Mutating a nanobody against a Ferrimonas dehydrogenase

The target is an FAD/FMN-containing dehydrogenase from Ferrimonas.

Target sequence: MKKYLVAAALSAATVFPAAALEMGQPLPYLTLEDQHGGAHSLTGNVHTLLFTRDKGGSDVASAALDGVEQAQLEAKQVVYVADISIMPSIITSMFALPKMRKQPWLTLMDDKGDATANFPHQTNEVTMVRFENGNVADIQYFSDGAELKTALAL

Starting nanobody, numbered sequentially along the chain: QVQLVESGGGLVQTGGSLRLSCAASGRTFSRLPMGWFRQAPGKEREFVSSISPGGIIVFYANSVKGRFTISRDNAKNTVYLQMNSLKAEDTAVYYCAAKRNSFGTFSRAAEADYWGQGTQVTVSS

Structure prediction before any mutation:
Amino acid sequence: MKKYLVAAALSAATVFPAAALEMGQPLPYLTLEDQHGGAHSLTGNVHTLLFTRDKGGSDVASAALDGVEQAQLEAKQVVYVADISIMPSIITSMFALPKMRKQPWLTLMDDKGDATANFPHQTNEVTMVRFENGNVADIQYFSDGAELKTALAL
Amino acid sequence: QVQLVESGGGLVQTGGSLRLSCAASGRTFSRLPMGWFRQAPGKEREFVSSISPGGIIVFYANSVKGRFTISRDNAKNTVYLQMNSLKAEDTAVYYCAAKRNSFGTFSRAAEADYWGQGTQVTVSS
Repeated sequence: MKKYLVAAALSAATVFPAAALEMGQPLPYLTLEDQHGGAHSLTGNVHTLLFTRDKGGSDVASAALDGVEQAQLEAKQVVYVADISIMPSIITSMFALPKMRKQPWLTLMDDKGDATANFPHQTNEVTMVRFENGNVADIQYFSDGAELKTALAL
Repeated sequence: QVQLVESGGGLVQTGGSLRLSCAASGRTFSRLPMGWFRQAPGKEREFVSSISPGGIIVFYANSVKGRFTISRDNAKNTVYLQMNSLKAEDTAVYYCAAKRNSFGTFSRAAEADYWGQGTQVTVSS
């Protein structure tokens, strides 16, 4: 077989890999906006990250958080992140955002889907990621809000 | 009835570091978002950084992002601002602030309900 030497001069494009939530990996650096337009960065103090990528998952999360205020989530060190990129922007602006703005908890939104592209996900479920010492220690999926609420000890 | 007292201000050279502390008194410190604002002479008070009650989320002004780190120790009722790679433009009085009846972070001075007295930071070139 002929050996080809290809000297490619690659311009160094600074590519930040999409954040991954895998067992043993640290919480990735993320800055996302909440439903009120406030920008937030996650810290190593997050013990539980809830993630949803679709309406079915968000309905499970909303059922789990029914009657829960952000102060309780802060006390349990729980953060909620939603990839809302699969909804048409008109649906987001007309229905989802107004509803989320009335909720007493913060939803950190990935509106383009890039920041959370590599997050573990199952259709119509909430991904619950637990951290120990800043590293992923457990990943679970919930299709029932009451079971998720119990798992969060809320 | 929250009292906030800043410390750690001083004179530092460009490129240097300084750590500000804000000691809080009152029974609800761990339930309040906390923040740092600064005011240079002749300018409006501007947002620097804020941190949620549990410390799980933070927010930074673009001018300090990557250089400043906010943290809190709820057992000591203290919020910190670690300031690295200081520039002349960082010269200001730095104020600790807290907001009532809130969940996450905040970024507008009008949102703050409690203020400290301020501590002077001067960055010399």

All structures here are predicted, and every effect on binding is computed from those models rather than measured.

Problem: What does G104R+T105S, in CDR3, do to the starting nanobody?

Solution: It ranks far worse and is dropped. Binder G104 originally grazes target L106, while T105 rests against target H40 and hydrogen-bonds to it. The variant cannot be placed reliably on the target. Arginine may be too bulky for the glycine's place, or threonine's methyl group may be missed.

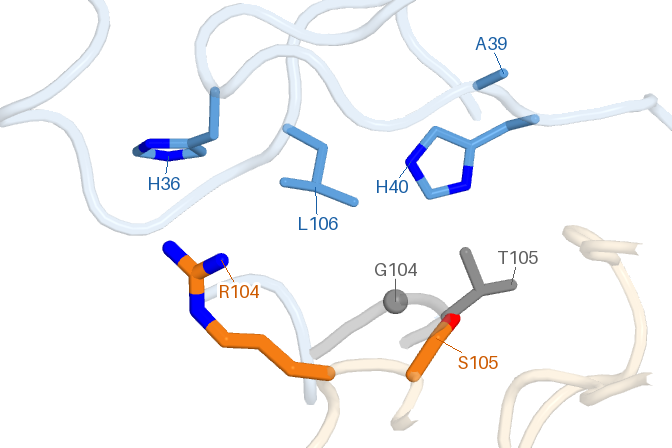
G104R+T105S near target H36, A39, H40 and L106, with old side chains in gray, new ones in orange and target residues in blue. Dashes in these pictures mark polar contacts in a single prediction; the text goes by what most predictions agree on, which may be fewer bonds.

Problem: How does the starting design respond to S52V+G55N in CDR2?

Solution: The pair is predicted to be strongly deleterious and is discarded. Binder S52 hydrogen-bonds to target E74, and the G55 backbone to target T43 and N45. Valine has no hydroxyl, and asparagine may distort a turn suited to glycine, but without a dependable model of the variant neither cause is established.

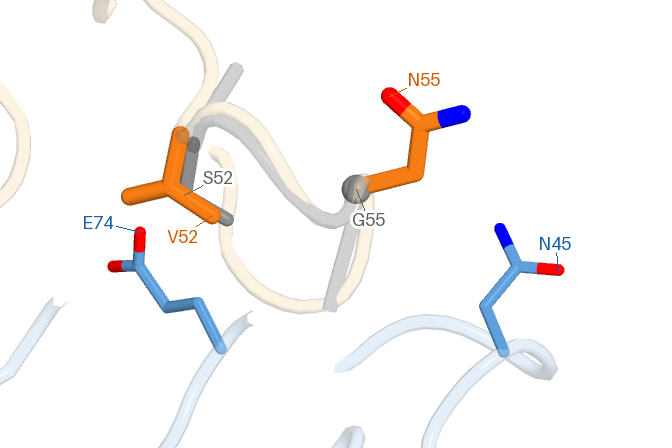
S52V+G55N beside target N45 and E74.

Problem: What follows from S52G+F103Y, one mutation in each of these loops?

Solution: The predicted effect is neutral, so the start remains the working design. Binder G52 gives up the hydrogen bond to target E74, while Y103 keeps phenylalanine's contact with target Q70 and adds L106. Either the serine's bond is dispensable or the added packing offsets its loss.

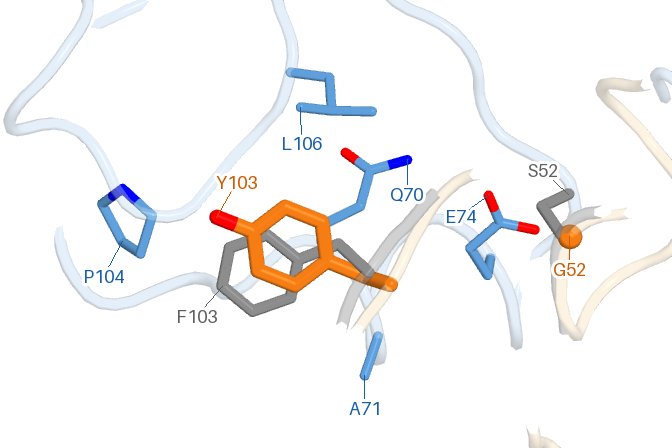
S52G+F103Y with target Q70, A71, E74, P104 and L106.

Problem: How does S52K+G54D+F59I, all in CDR2, compare?

Solution: It ranks far worse, yields no credible complex and is set aside. In the working design, S52 and the G54 backbone both hydrogen-bond to target E74, and F59 lies against target A39. Aspartate could be repelled by that glutamate, and lysine may be too long despite its complementary charge. Losing the aromatic ring could also contribute.

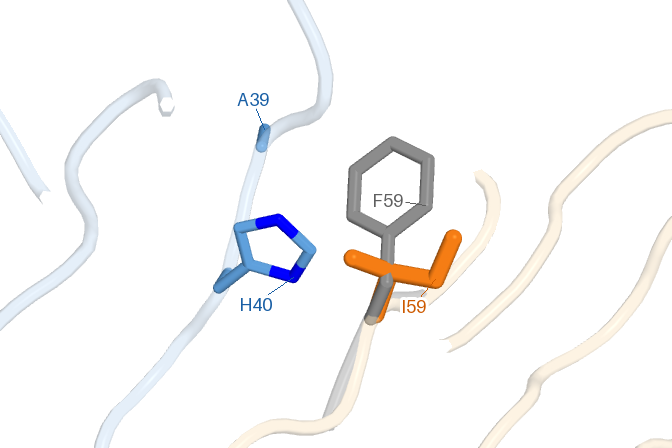
F59I near target A39 and H40, with the variant laid onto the earlier design's pose.

Problem: What does T105I do on its own?

Solution: This mutation is predicted to be strongly deleterious, so threonine stays. Isoleucine is similarly branched but lacks the hydroxyl that can hydrogen-bond to target H40, and the variant finds no convincing position. Binder position 105 appears to need a polar group next to this histidine.

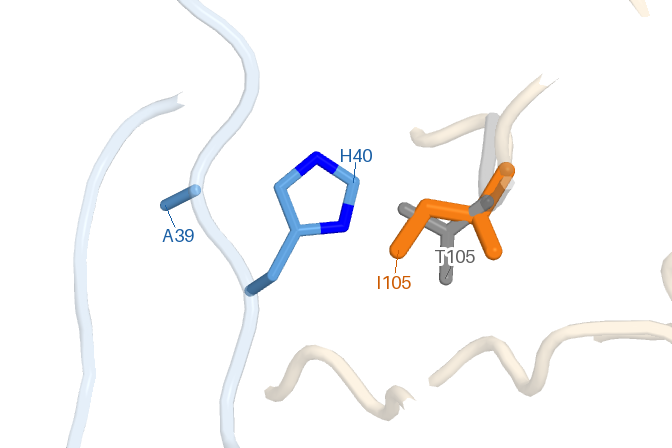
T105I beside target A39 and H40.

Problem: Where does V58A+F103Y+T105R rank?

Solution: It ranks better and becomes the working design. Binder R105 trades threonine's hydrogen bond to target H40 for one to the A39 backbone, and lies along G38 and H40. Binder A58 keeps the backbone pairing with target S41 but loses valine's packing on S41 and T43, while Y103 leaves target Q70 and only brushes H36. Elsewhere, the binder G54 backbone gains a bond to target Q77, and I56 loses contact with target N45. Arginine's long, hydrogen-donating side chain is a plausible source of the gain, though this trial does not isolate it.

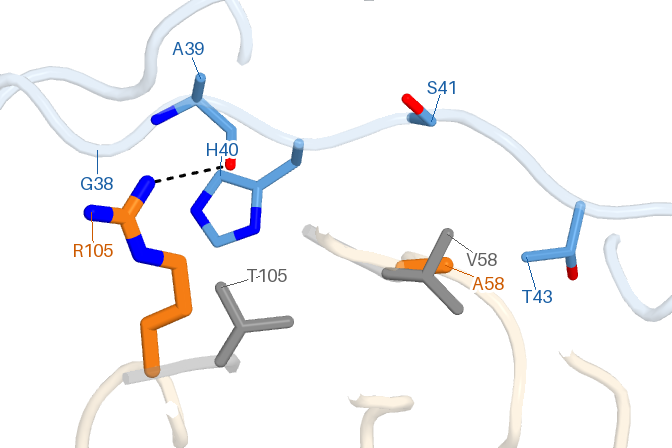
V58A+T105R with target G38, A39, H40, S41 and T43.

Problem: What happens when I56V+A58V is made in CDR2 of this design?

Solution: The variant ranks far worse and is not kept. Binder I56 normally nestles against target V46, E74 and Q77 while its backbone bonds to T43, and no trustworthy arrangement emerges after the change. Since the starting design accommodates V58, shortening I56 is the likelier cause.

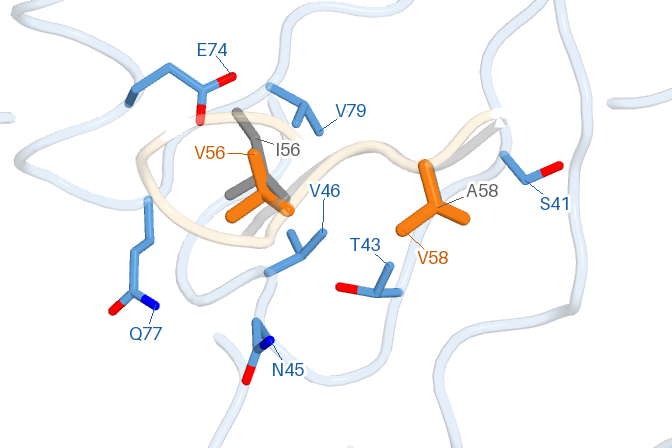
I56V+A58V among target S41, T43, V46, E74 and Q77.

Problem: What is the effect of two leucines, I57L+Y103L?

Solution: They are predicted to be beneficial, and both join the working design. Binder L57 sits against target H40 as isoleucine did, L103 has no consistent partner, and I56 regains contact with target N45. These small shifts do not clearly explain the gain or show which leucine supplies it.

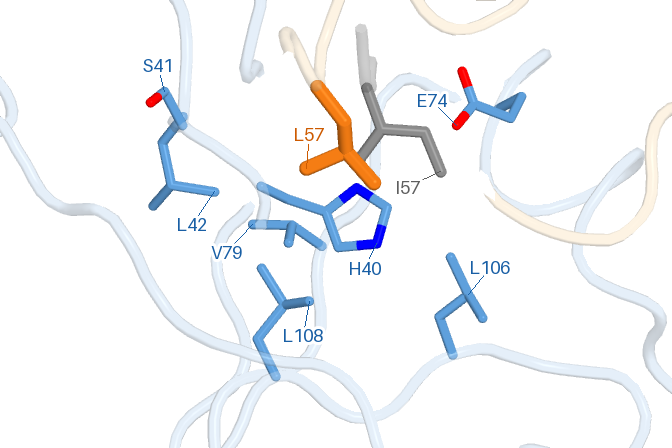
I57L with target H40, L42, V79, L106 and L108.

Problem: How does P53Y in CDR2 fare?

Solution: It ranks worse, and proline is retained. Both side chains lean on target E74, so the contacts do not account for the difference. Proline's rigid backbone may help shape the loop, or tyrosine may simply be too large here.

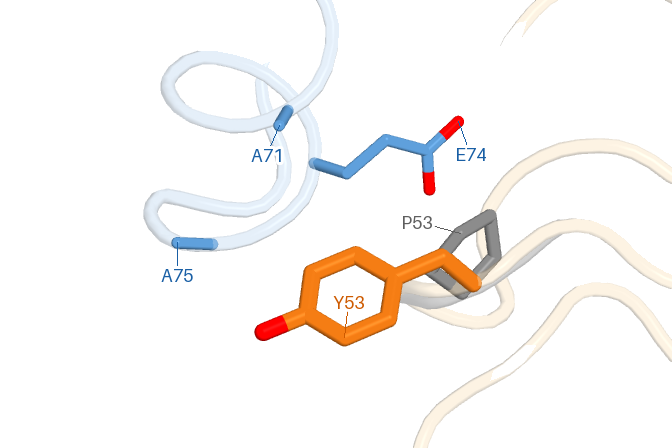
P53Y beside target A71, E74 and A75.

Problem: What comes of S52K+I56R+R105V?

Solution: The combination is predicted to be strongly deleterious and is rejected. It removes the serine that bonds to target E74, puts a charge where binder I56 meets hydrophobic target V46, and takes away the arginine that reaches the target A39 backbone. Any of these could explain why no reliable complex is modelled.

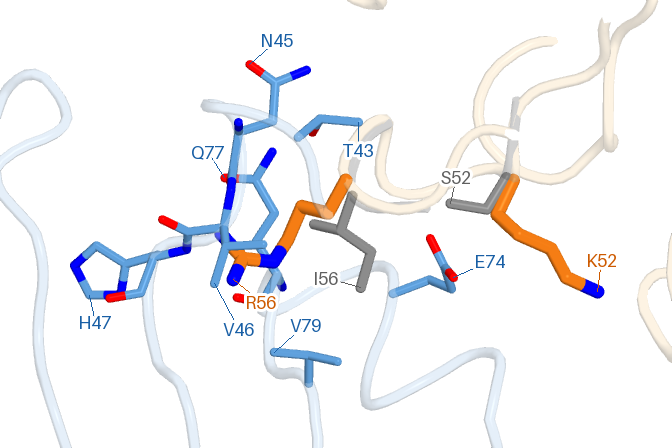
S52K+I56R near target T43, V46, E74 and Q77, with the variant laid onto the earlier design's pose.

Problem: How does the design take G55T+I56L+A58T in CDR2?

Solution: It ranks far worse, leaving the working design unchanged. All three binder positions ordinarily make backbone hydrogen bonds: G55 to target T43 and N45, I56 to T43, and A58 to S41. The variant's placement is uncertain, but new side-chain shapes could push this closely fitted backbone out of line, especially where glycine is replaced.

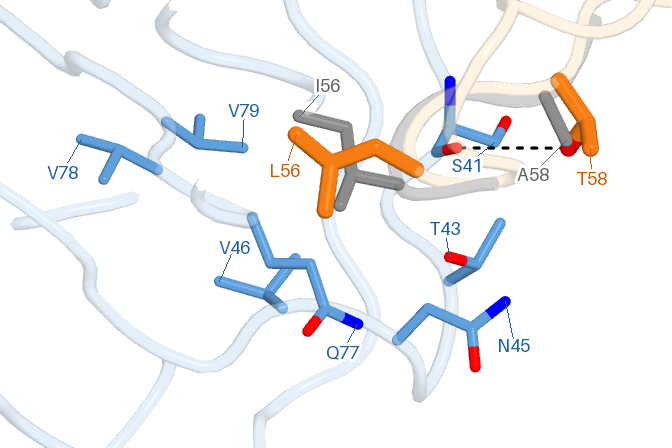
I56L+A58T with target S41, T43, N45, V46 and Q77.

Problem: What does restoring the original residue through R105T do?

Solution: The reversion is predicted to be deleterious, so arginine stays. Binder T105 recovers its hydrogen bond to target H40, and L103 gains contact with target Q70. However, arginine's contacts with target G38 and the A39 backbone disappear, as does the bond from binder G54 to target Q77. This single mutation shows that the models prefer arginine, perhaps for its longer reach along the target strand.

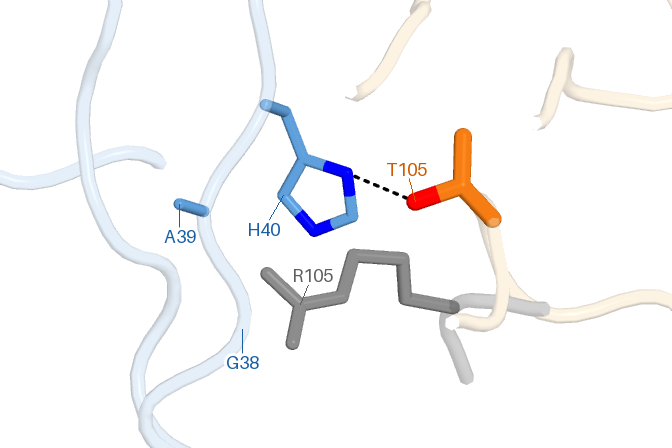
R105T beside target G38, A39 and H40.

Problem: What about S52T+G54N+L57K?

Solution: This set ranks far worse and is dropped, with no well-defined complex to inspect. Threonine and asparagine add bulk where binder S52 and G54 approach target E74. Lysine brings a charge to the place where L57 meets target H40, near several hydrophobic side chains. Crowding and a poorly accommodated charge are both possible causes.

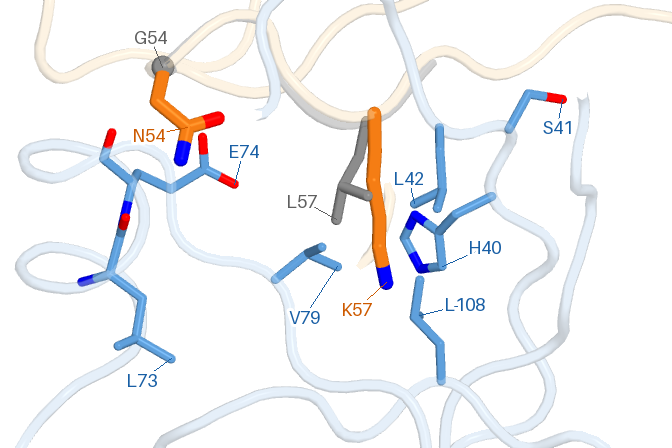
G54N+L57K near target H40, L42, E74, V79 and L108, with the variant laid onto the earlier design's pose.

Problem: How does P53S+L57Y+F59V compare with the working design?

Solution: It is predicted to be neutral and is not adopted. Binder Y57 extends beyond target H40 to the hydrophobic L42, V79, L106 and L108. Meanwhile, S53 and V59 keep only faint contact with target E74 and A39, respectively, and binder I56 gains target V79 but loses one backbone bond to T43. The tyrosine's broader packing may be cancelled by these losses.

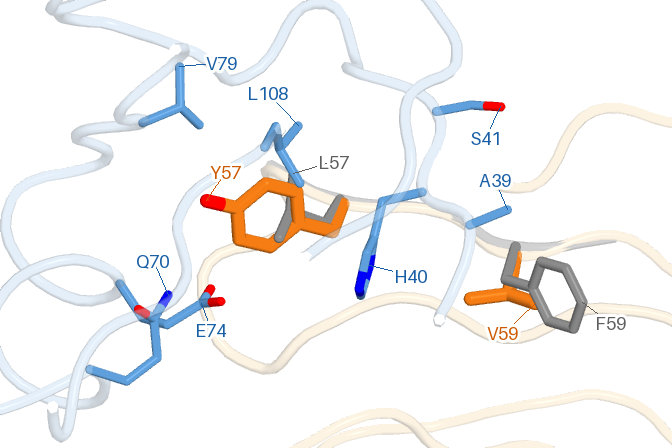
L57Y+F59V with target A39, H40, V79 and L108.

Problem: What does A58V do by itself?

Solution: It ranks better and enters the working design. Binder V58 preserves the backbone pairing with target S41 and adds packing against T43, and valine's branched shape generally suits an extended strand. Binder L57, F59 and S102 gain contacts with target L42, T31 and Q70, respectively. The gain comes even though binder G54 loses its bond to target Q77 and R105 loses its contacts with target G38 and A39. This strengthens the suspicion that I56V caused the drop with I56V+A58V, although the surrounding sequence has since changed.

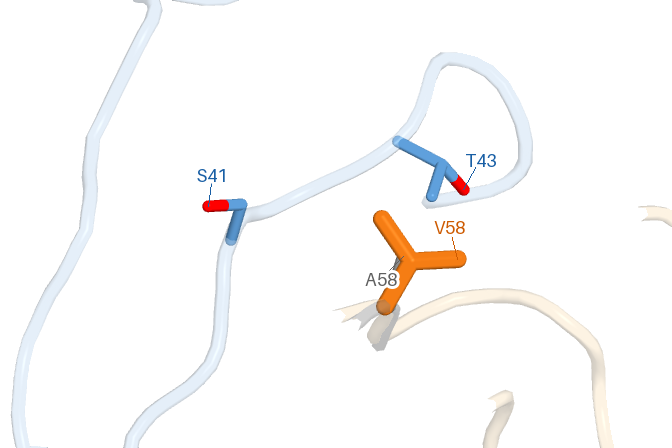
A58V beside target S41 and T43.

The best design overall carries I57L+F103L+T105R, with position 58 back at valine, and ranks far better than the start.

Final sequence: QVQLVESGGGLVQTGGSLRLSCAASGRTFSRLPMGWFRQAPGKEREFVSSISPGGILVFYANSVKGRFTISRDNAKNTVYLQMNSLKAEDTAVYYCAAKRNSLGRFSRAAEADYWGQGTQVTVSS

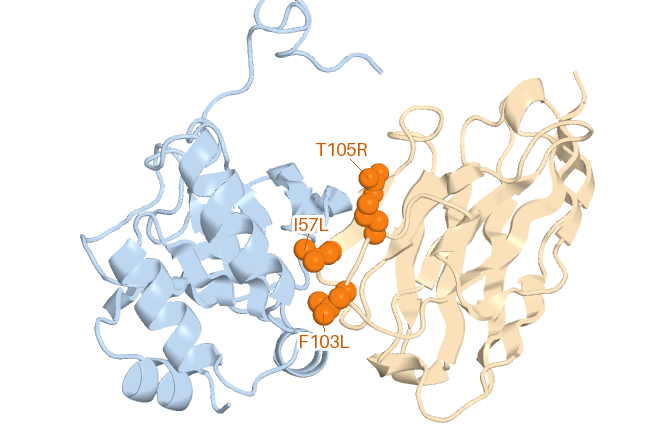
The whole final complex, with the target in pale blue, the binder in pale orange and the side chains of I57L+F103L+T105R as orange spheres.

The predictions favor a binder that grips this target mainly through CDR2. In the confidently modelled final complex, the backbones of binder G55, I56 and V58 hydrogen-bond along target S41, T43 and N45, while binder S52, P53 and G54 gather around target E74. The preferred pattern is a small residue at 52, proline over tyrosine at 53, glycines at 54 and 55, isoleucine at 56 and valine over alanine at 58. Hydrophobic L57 and F59 complete the packing. The preferences at 52, 54 to 57 and 59 are inferred only from combined mutations.

In CDR3, the models favor arginine over threonine at 105, and threonine far over isoleucine, although arginine's partners vary and it finally rests on target G37. Binder L103 lies against target P104, W105 and L106 in the final model, but that position also accepts aromatic residues. Framework K65 adds a hydrogen bond to target Y29. The predictions argue against adding bulk or charge to the small residues of the CDR2 turn, replacing I56, or putting a purely hydrophobic side chain at 105.